# Side-chain choices in a minibinder for a carboxymuconolactone decarboxylase-like protein

The target was a carboxymuconolactone decarboxylase-like domain-containing protein.

Target sequence: MSKLPTPYQEFARKHKAVWKAYDELGAACHRSGPLAPKVRELVKLGMAVGARMEGAVHAHTRRALEVGATPDEIRHAVLLAVTTLGFPTTMAVLTWVEDILRPRKGSRARRR

Starting minibinder sequence: MSDEERLDRLIRTFERFEREVRKINPELAEKARYQIAGLREAQEEGRYKDGLQSVDYAFDLVAERFGEEYLELFERLARE

A model of the two together, with the target as the first chain:
Amino acid sequence: MSKLPTPYQEFARKHKAVWKAYDELGAACHRSGPLAPKVRELVKLGMAVGARMEGAVHAHTRRALEVGATPDEIRHAVLLAVTTLGFPTTMAVLTWVEDILRPRKGSRARRR
Amino acid sequence: MSDEERLDRLIRTFERFEREVRKINPELAEKARYQIAGLREAQEEGRYKDGLQSVDYAFDLVAERFGEEYLELFERLARE
Repeated sequence: MSKLPTPYQEFARKHKAVWKAYDELGAACHRSGPLAPKVRELVKLGMAVGARMEGAVHAHTRRALEVGATPDEIRHAVLLAVTTLGFPTTMAVLTWVEDILRPRKGSRARRR
Repeated sequence: MSDEERLDRLIRTFERFEREVRKINPELAEKARYQIAGLREAQEEGRYKDGLQSVDYAFDLVAERFGEEYLELFERLARE
């Protein structure tokens, strides 16, 4: 709940039972089939892309990285939308993915 | 050192890291196994820079969720 955008935090506080049921449904969907976590997160990313939901695109980009998807795999998942959503829309969504994939300032040196 | 060699070294470091944390933080060990699998796929496909780029994001997420002492452990193993 601390990681939710502010409007979602307000909804969760005001409507605890509805939010809890919704969250539990999502968890059940998550567990209900055989897809590996990386495949599952890339599918969810694709759904967020199709719905044009910037916050969800950010969230599923982060989750995909957590389960072993690479930046180019994530970019590829977005590019698949060109023939479904059109080129201008897909380019806009790609900028949302790039919001997460840009290198962070101050990362530690790790290969020396 | 080539990107291919860097990626191979990175994978070996992740494997040692997973072994070190397996008994003390099983959730982190599971995340390390996901990273190892993703990096090996990139290696098999010759996507060396792509694999190397993923590490910065993974480490930031590890520090945020599990604490910086695990990044310090990883960096120590990388130097060996």

Every structure and binding outcome here was computed, and none has been checked by experiment.

## The binder's second helix

Once E41I was in the binder, predicted affinity fell far below that of the starting design. E41, on helix 2, had formed a salt bridge with the target's K38, despite lying near its negative E73. Isoleucine cannot pair with lysine, which may explain why the variant had no reliable placement on the target.

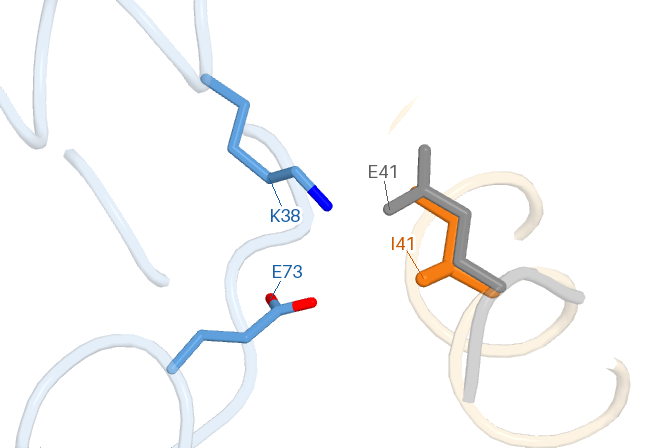
E41I overlaid on the earlier pose, with the old side chain in gray, the new one in orange, and target K38 and E73 in blue. Here and below, any dashes link polar atoms that lie close in one sampled model; the description keeps to bonds found in a majority of the models.

The next step tried Y34Q, and the prediction was a large loss. The binder's tyrosine had rested against target P37 and V67, and with glutamine no dependable complex emerged. A smaller, polar side chain probably covers that nonpolar patch poorly.

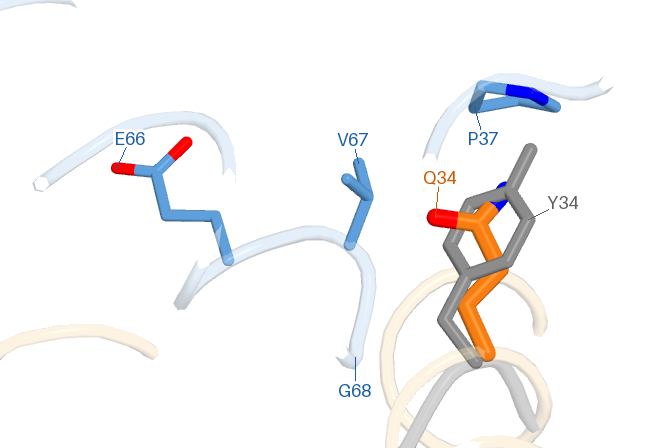
Y34Q overlaid on the earlier pose, near target P37 and V67.

For Y34K, the computed verdict was much worse binding. The ring's contacts with target P37 and V67 again gave way to an uncertain pose, suggesting that lysine's flexible carbon chain could not replace a broad aromatic face.

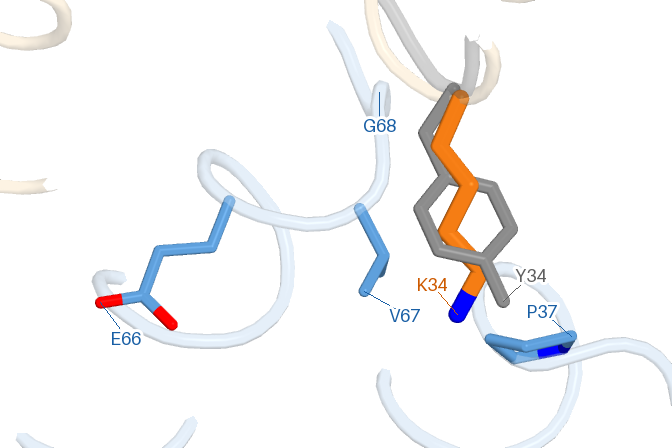
Y34K overlaid on the earlier pose, near target P37 and V67.

Computed against the current lead, still the starting design, G38P came out far behind. The binder's glycine had only grazed target G68 and T70, yet the proline variant could not be placed reliably. Proline lacks a backbone NH and may have distorted helix 2 or crowded the target loop.

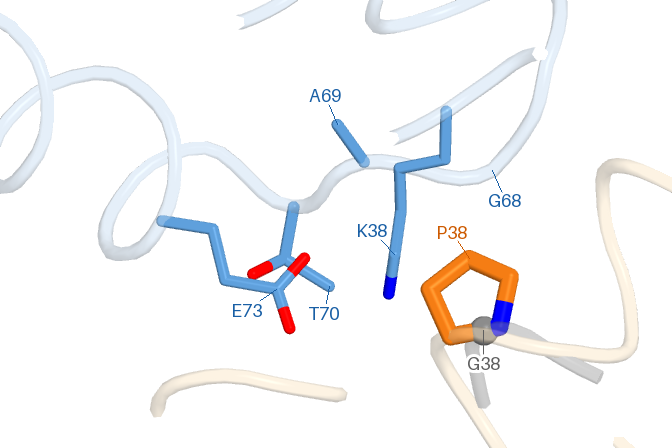
G38P overlaid on the earlier pose, beside target G68, A69 and T70.

## Around the target's T70 and its flanking helices

The binder with Q53E was predicted to be stronger, and it became the current lead. On helix 3, Q53 had merely brushed target P71 and R75. Glutamate settled against P71 and formed a salt bridge with R75 as the pose shifted. That pairing plausibly outweighed its closeness to the target's negative D72.

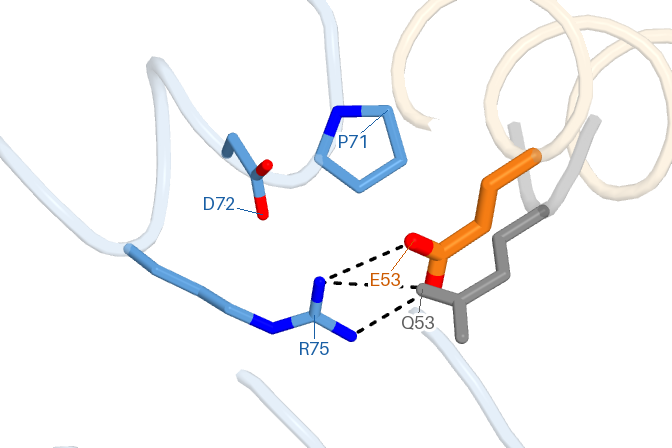
Q53E with target P71, D72 and R75.

With D50L, the binder's modelled hold loosened drastically, leaving its position unclear. D50, on helix 3, had nestled against target T70 and D72, hydrogen-bonding to the former and to the backbone of the latter. Leucine removed a like charge near D72, but the hydrogen bonds it could not make apparently mattered more.

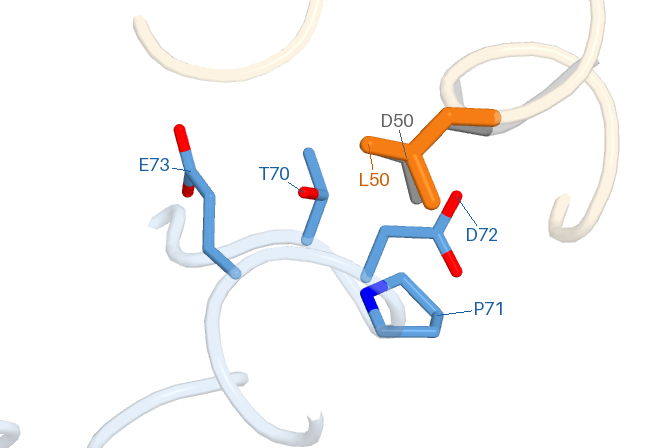
D50L overlaid on the earlier pose, near target T70 and D72.

Once R65K was in place, expected affinity was about the same, so the lead was kept. The helix 3 arginine had formed a salt bridge with target E66, whereas lysine found no lasting partner. Gains elsewhere may have compensated: binder R47 leaned on target E73, and binder D60 paired with target R110.

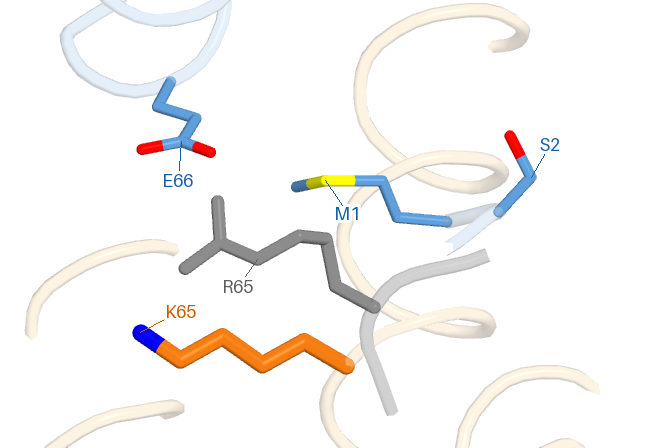
R65K with target M1, S2 and E66.

Evaluating D50Y gave a heavy predicted loss. Where the binder's aspartate had hydrogen-bonded to target T70 and the D72 backbone, tyrosine yielded no trustworthy arrangement. It can form hydrogen bonds too, but its hydroxyl sits beyond a bulky ring, probably too far out for this spot.

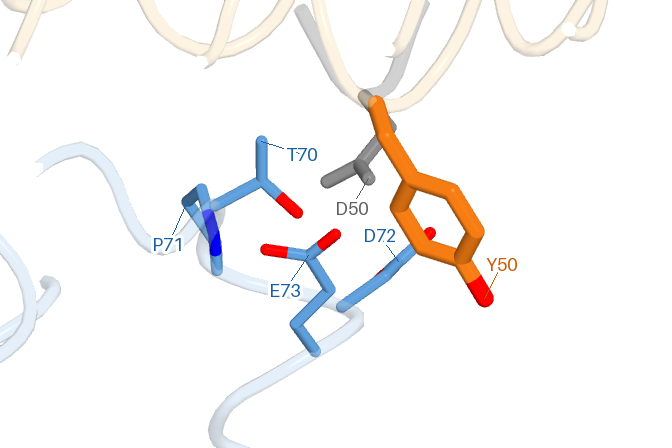
D50Y overlaid on the earlier pose, near target T70 and D72.

The computed verdict on S54A was improved binding, and it joined Q53E in the lead. The helix 3 serine had touched target T70 and P71, while alanine kept only T70, so the contacts do not explain the gain. Alanine's preference for helices, or the removal of a partly buried hydroxyl, might.

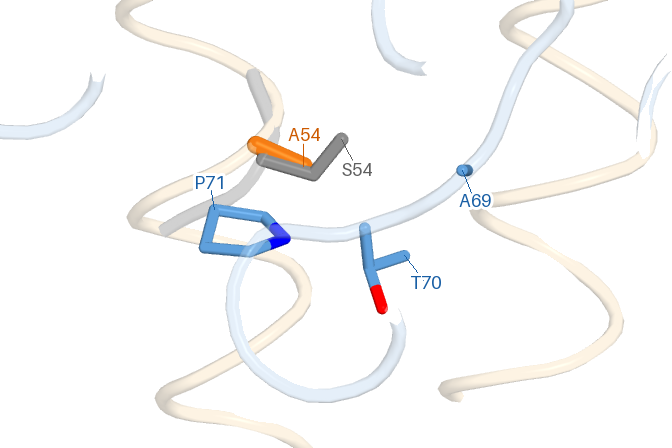
S54A with target A69, T70 and P71.

Compared with the current lead, Q35K left predicted binding essentially flat and was not kept. The helix 2 glutamine had hydrogen-bonded to the target backbone at L65 and E66. Lysine retained the bond to L65, suggesting that another long hydrogen-bond donor could serve here.

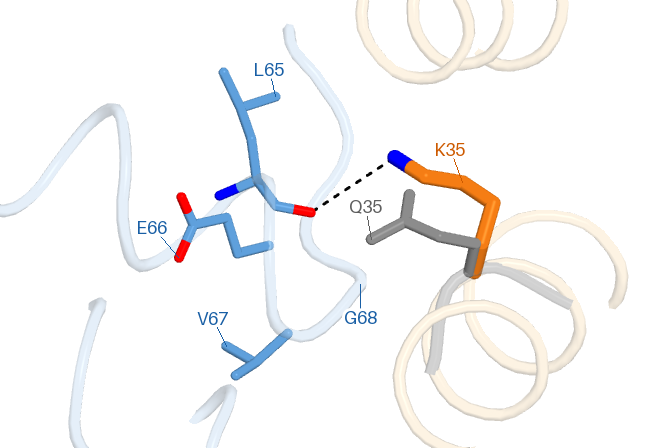
Q35K with target L65 and E66.

The binder carrying R47H was predicted to be far weaker, with no well-defined pose. From the loop between helices 2 and 3, R47 had hydrogen-bonded to target T70 and lain against target E73 in a salt bridge. Histidine, shorter and mostly neutral, probably lacked both the reach and the charge.

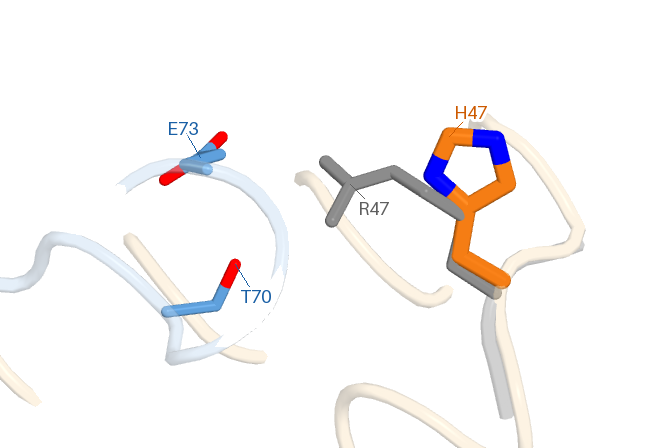
R47H overlaid on the earlier pose, near target T70 and E73.

## Facing the target's arginines

With F59K, the modelled grip slackened sharply. The helix 3 phenylalanine had rested on target R111, while lysine made no consistent contact. Binder Q35 also lost its hydrogen bonds to the target backbone at L65 and E66. A positive charge beside the target's arginine-rich tail may have unsettled the wider interface.

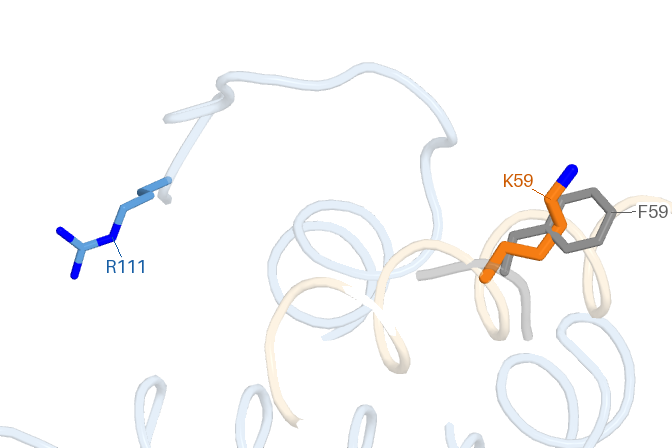
F59K with target R111.

Once E53V was introduced, predicted affinity dropped steeply and the pose became uncertain. The binder's glutamate had contacted target P71 and paired with target R75. Losing that salt bridge is unlikely to be the whole story, since glutamine had managed without it. Short, branched valine may also suit the helix poorly.

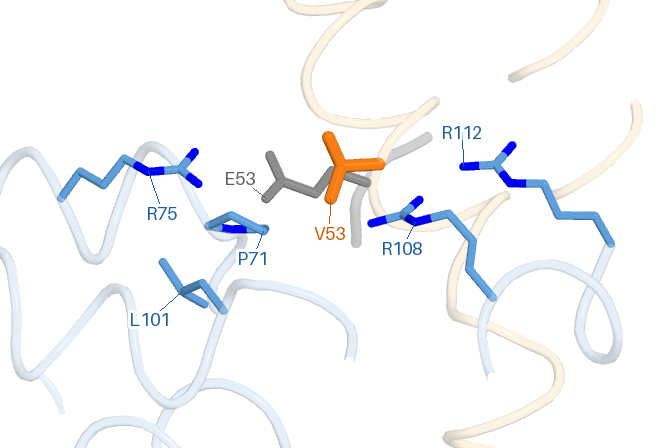
E53V overlaid on the earlier pose, near target P71, R75 and L101.

Assessing F59L returned a predicted gain, and it was carried forward. Unlike phenylalanine, which had touched target R111, leucine showed no persistent target contact at this step, so the contacts leave the gain unexplained. Taken with the lysine result, it suggests that a nonpolar, helix-friendly residue suits this position.

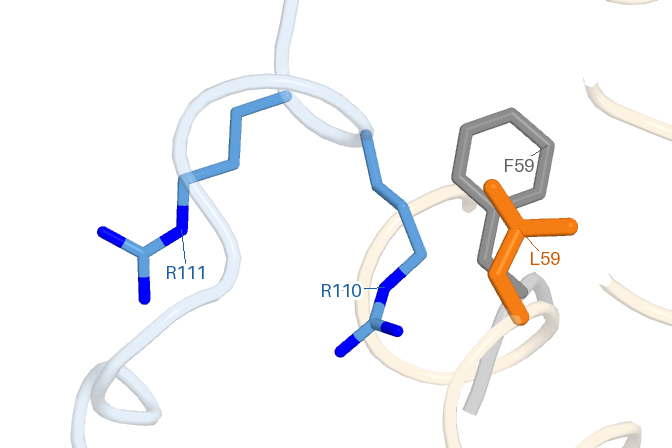
F59L with target R110 and R111.

For L71A, on binder helix 4, the computed verdict was steady binding, and the lead stood. Leucine had no regular target partner, whereas alanine met target R108. Binder D60 also gained a hydrogen bond to that arginine's backbone, binder E68 formed a salt bridge with it, and binder D56 touched target A109. These extra contacts with the tail brought no clear benefit.

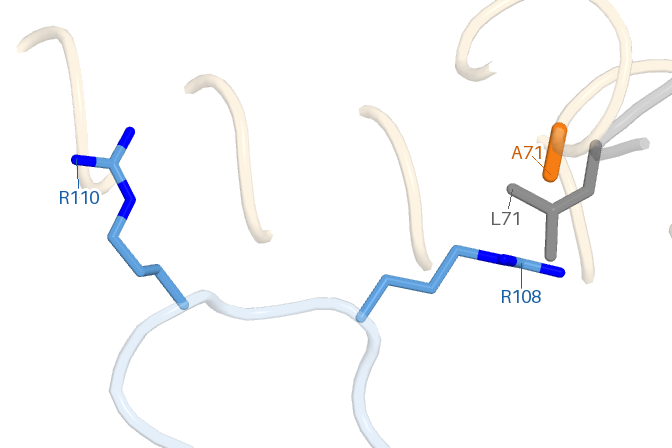
L71A with target R108 and R110.

## The target's G68–T70 loop and nearby leucines

Set against the current lead, R47Q was strongly negative for computed binding. The binder's arginine had engaged target T70 and E73, and without it no convincing complex formed. Glutamine can hydrogen-bond but carries no charge, so this result, like the histidine one, pointed to a need for a long, positive side chain.

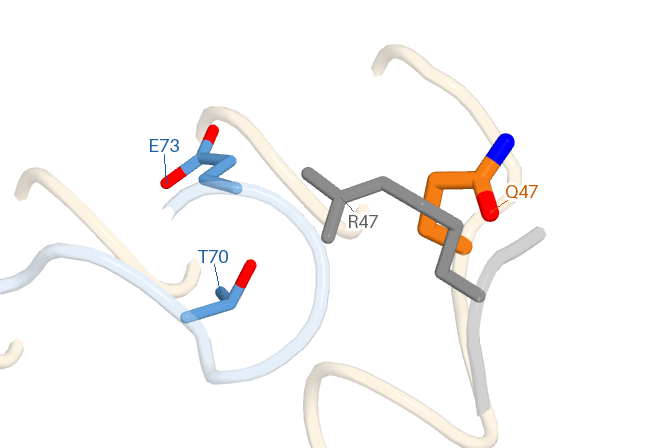
R47Q with target T70 and E73.

The binder with Y57I was predicted to bind more strongly and took over as lead. On helix 3, tyrosine had contacted target L65, P71 and L101 and hydrogen-bonded to the target backbone at L101 and R102. Isoleucine kept just the two leucines. Meanwhile, binder A54 gained contact with target P71, and binder L61 parted from target E66. A compact hydrophobic residue may have fitted well enough to outweigh the lost hydrogen bonds.

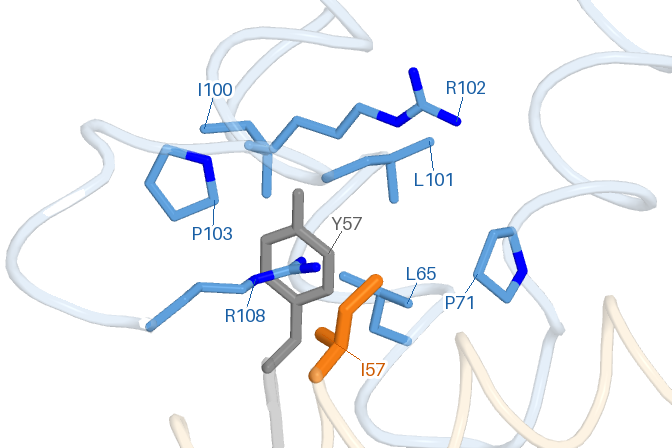
Y57I with target L65, P71, L101 and R102.

With G38S, the predicted hold loosened, so glycine stayed. Where the helix 2 glycine had skimmed target G68 and T70, serine hydrogen-bonded to target K38 and the G68 backbone. However, binder Q35 lost its bond to the target's L65 backbone, and binder R47 and A54 lost their packing against target E73 and P71, respectively. Even a small side chain may have wedged the surfaces apart.

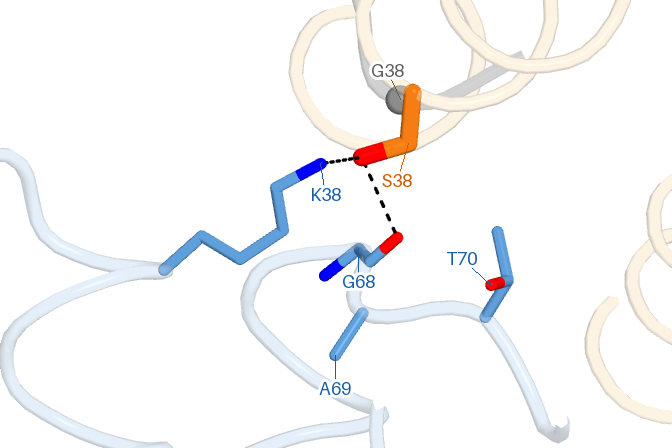
G38S with target K38, G68 and T70.

## The interface as a whole

The best design carried Q53E/S54A/Y57I/F59L, all on helix 3. Its predicted binding was far better than that of the starting design, and its interface was modelled with confidence.

Final sequence: MSDEERLDRLIRTFERFEREVRKINPELAEKARYQIAGLREAQEEGRYKDGLEAVDIALDLVAERFGEEYLELFERLARE

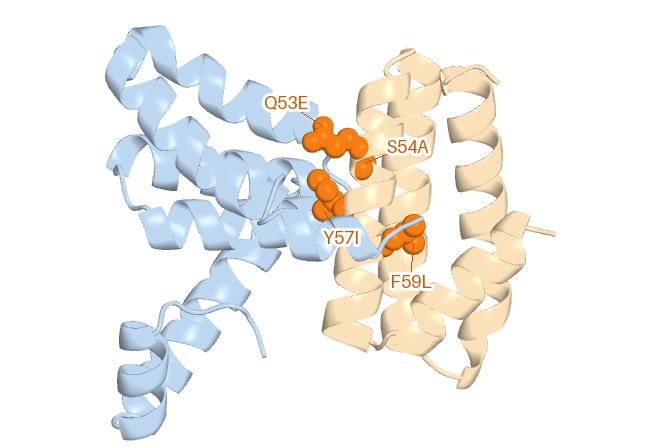
The final complex, with the target in pale blue, the binder in pale orange, and side chains that differ from the start as orange spheres.

The predictions favor a binder that meets the target's T70 region with specific polar partners: a short aspartate at 50 for T70 and the D72 backbone, and an arginine at 47 for T70 and E73. On helix 2, they favor tyrosine at 34 over target P37 and V67, glycine at 38 where the loop passes close, and glutamate at 41 opposite target K38.

On helix 3, they favor glutamate at 53, which paired with target R75 and R102 in the final model, and nonpolar residues of modest size. These were alanine at 54 against target T70 and P71, isoleucine at 57 against target L65 and L101, and leucine at 59, which did touch target R111 in the final model. Binder positions 35 and 65 tolerated lysine, and 71 tolerated alanine.

The predictions argue against bulk at binder position 50, proline or serine at 38, valine at 53 and a positive charge at 59. They also disfavor trading the ring at 34 for a flexible polar chain, or giving up the charges at 41 and 47.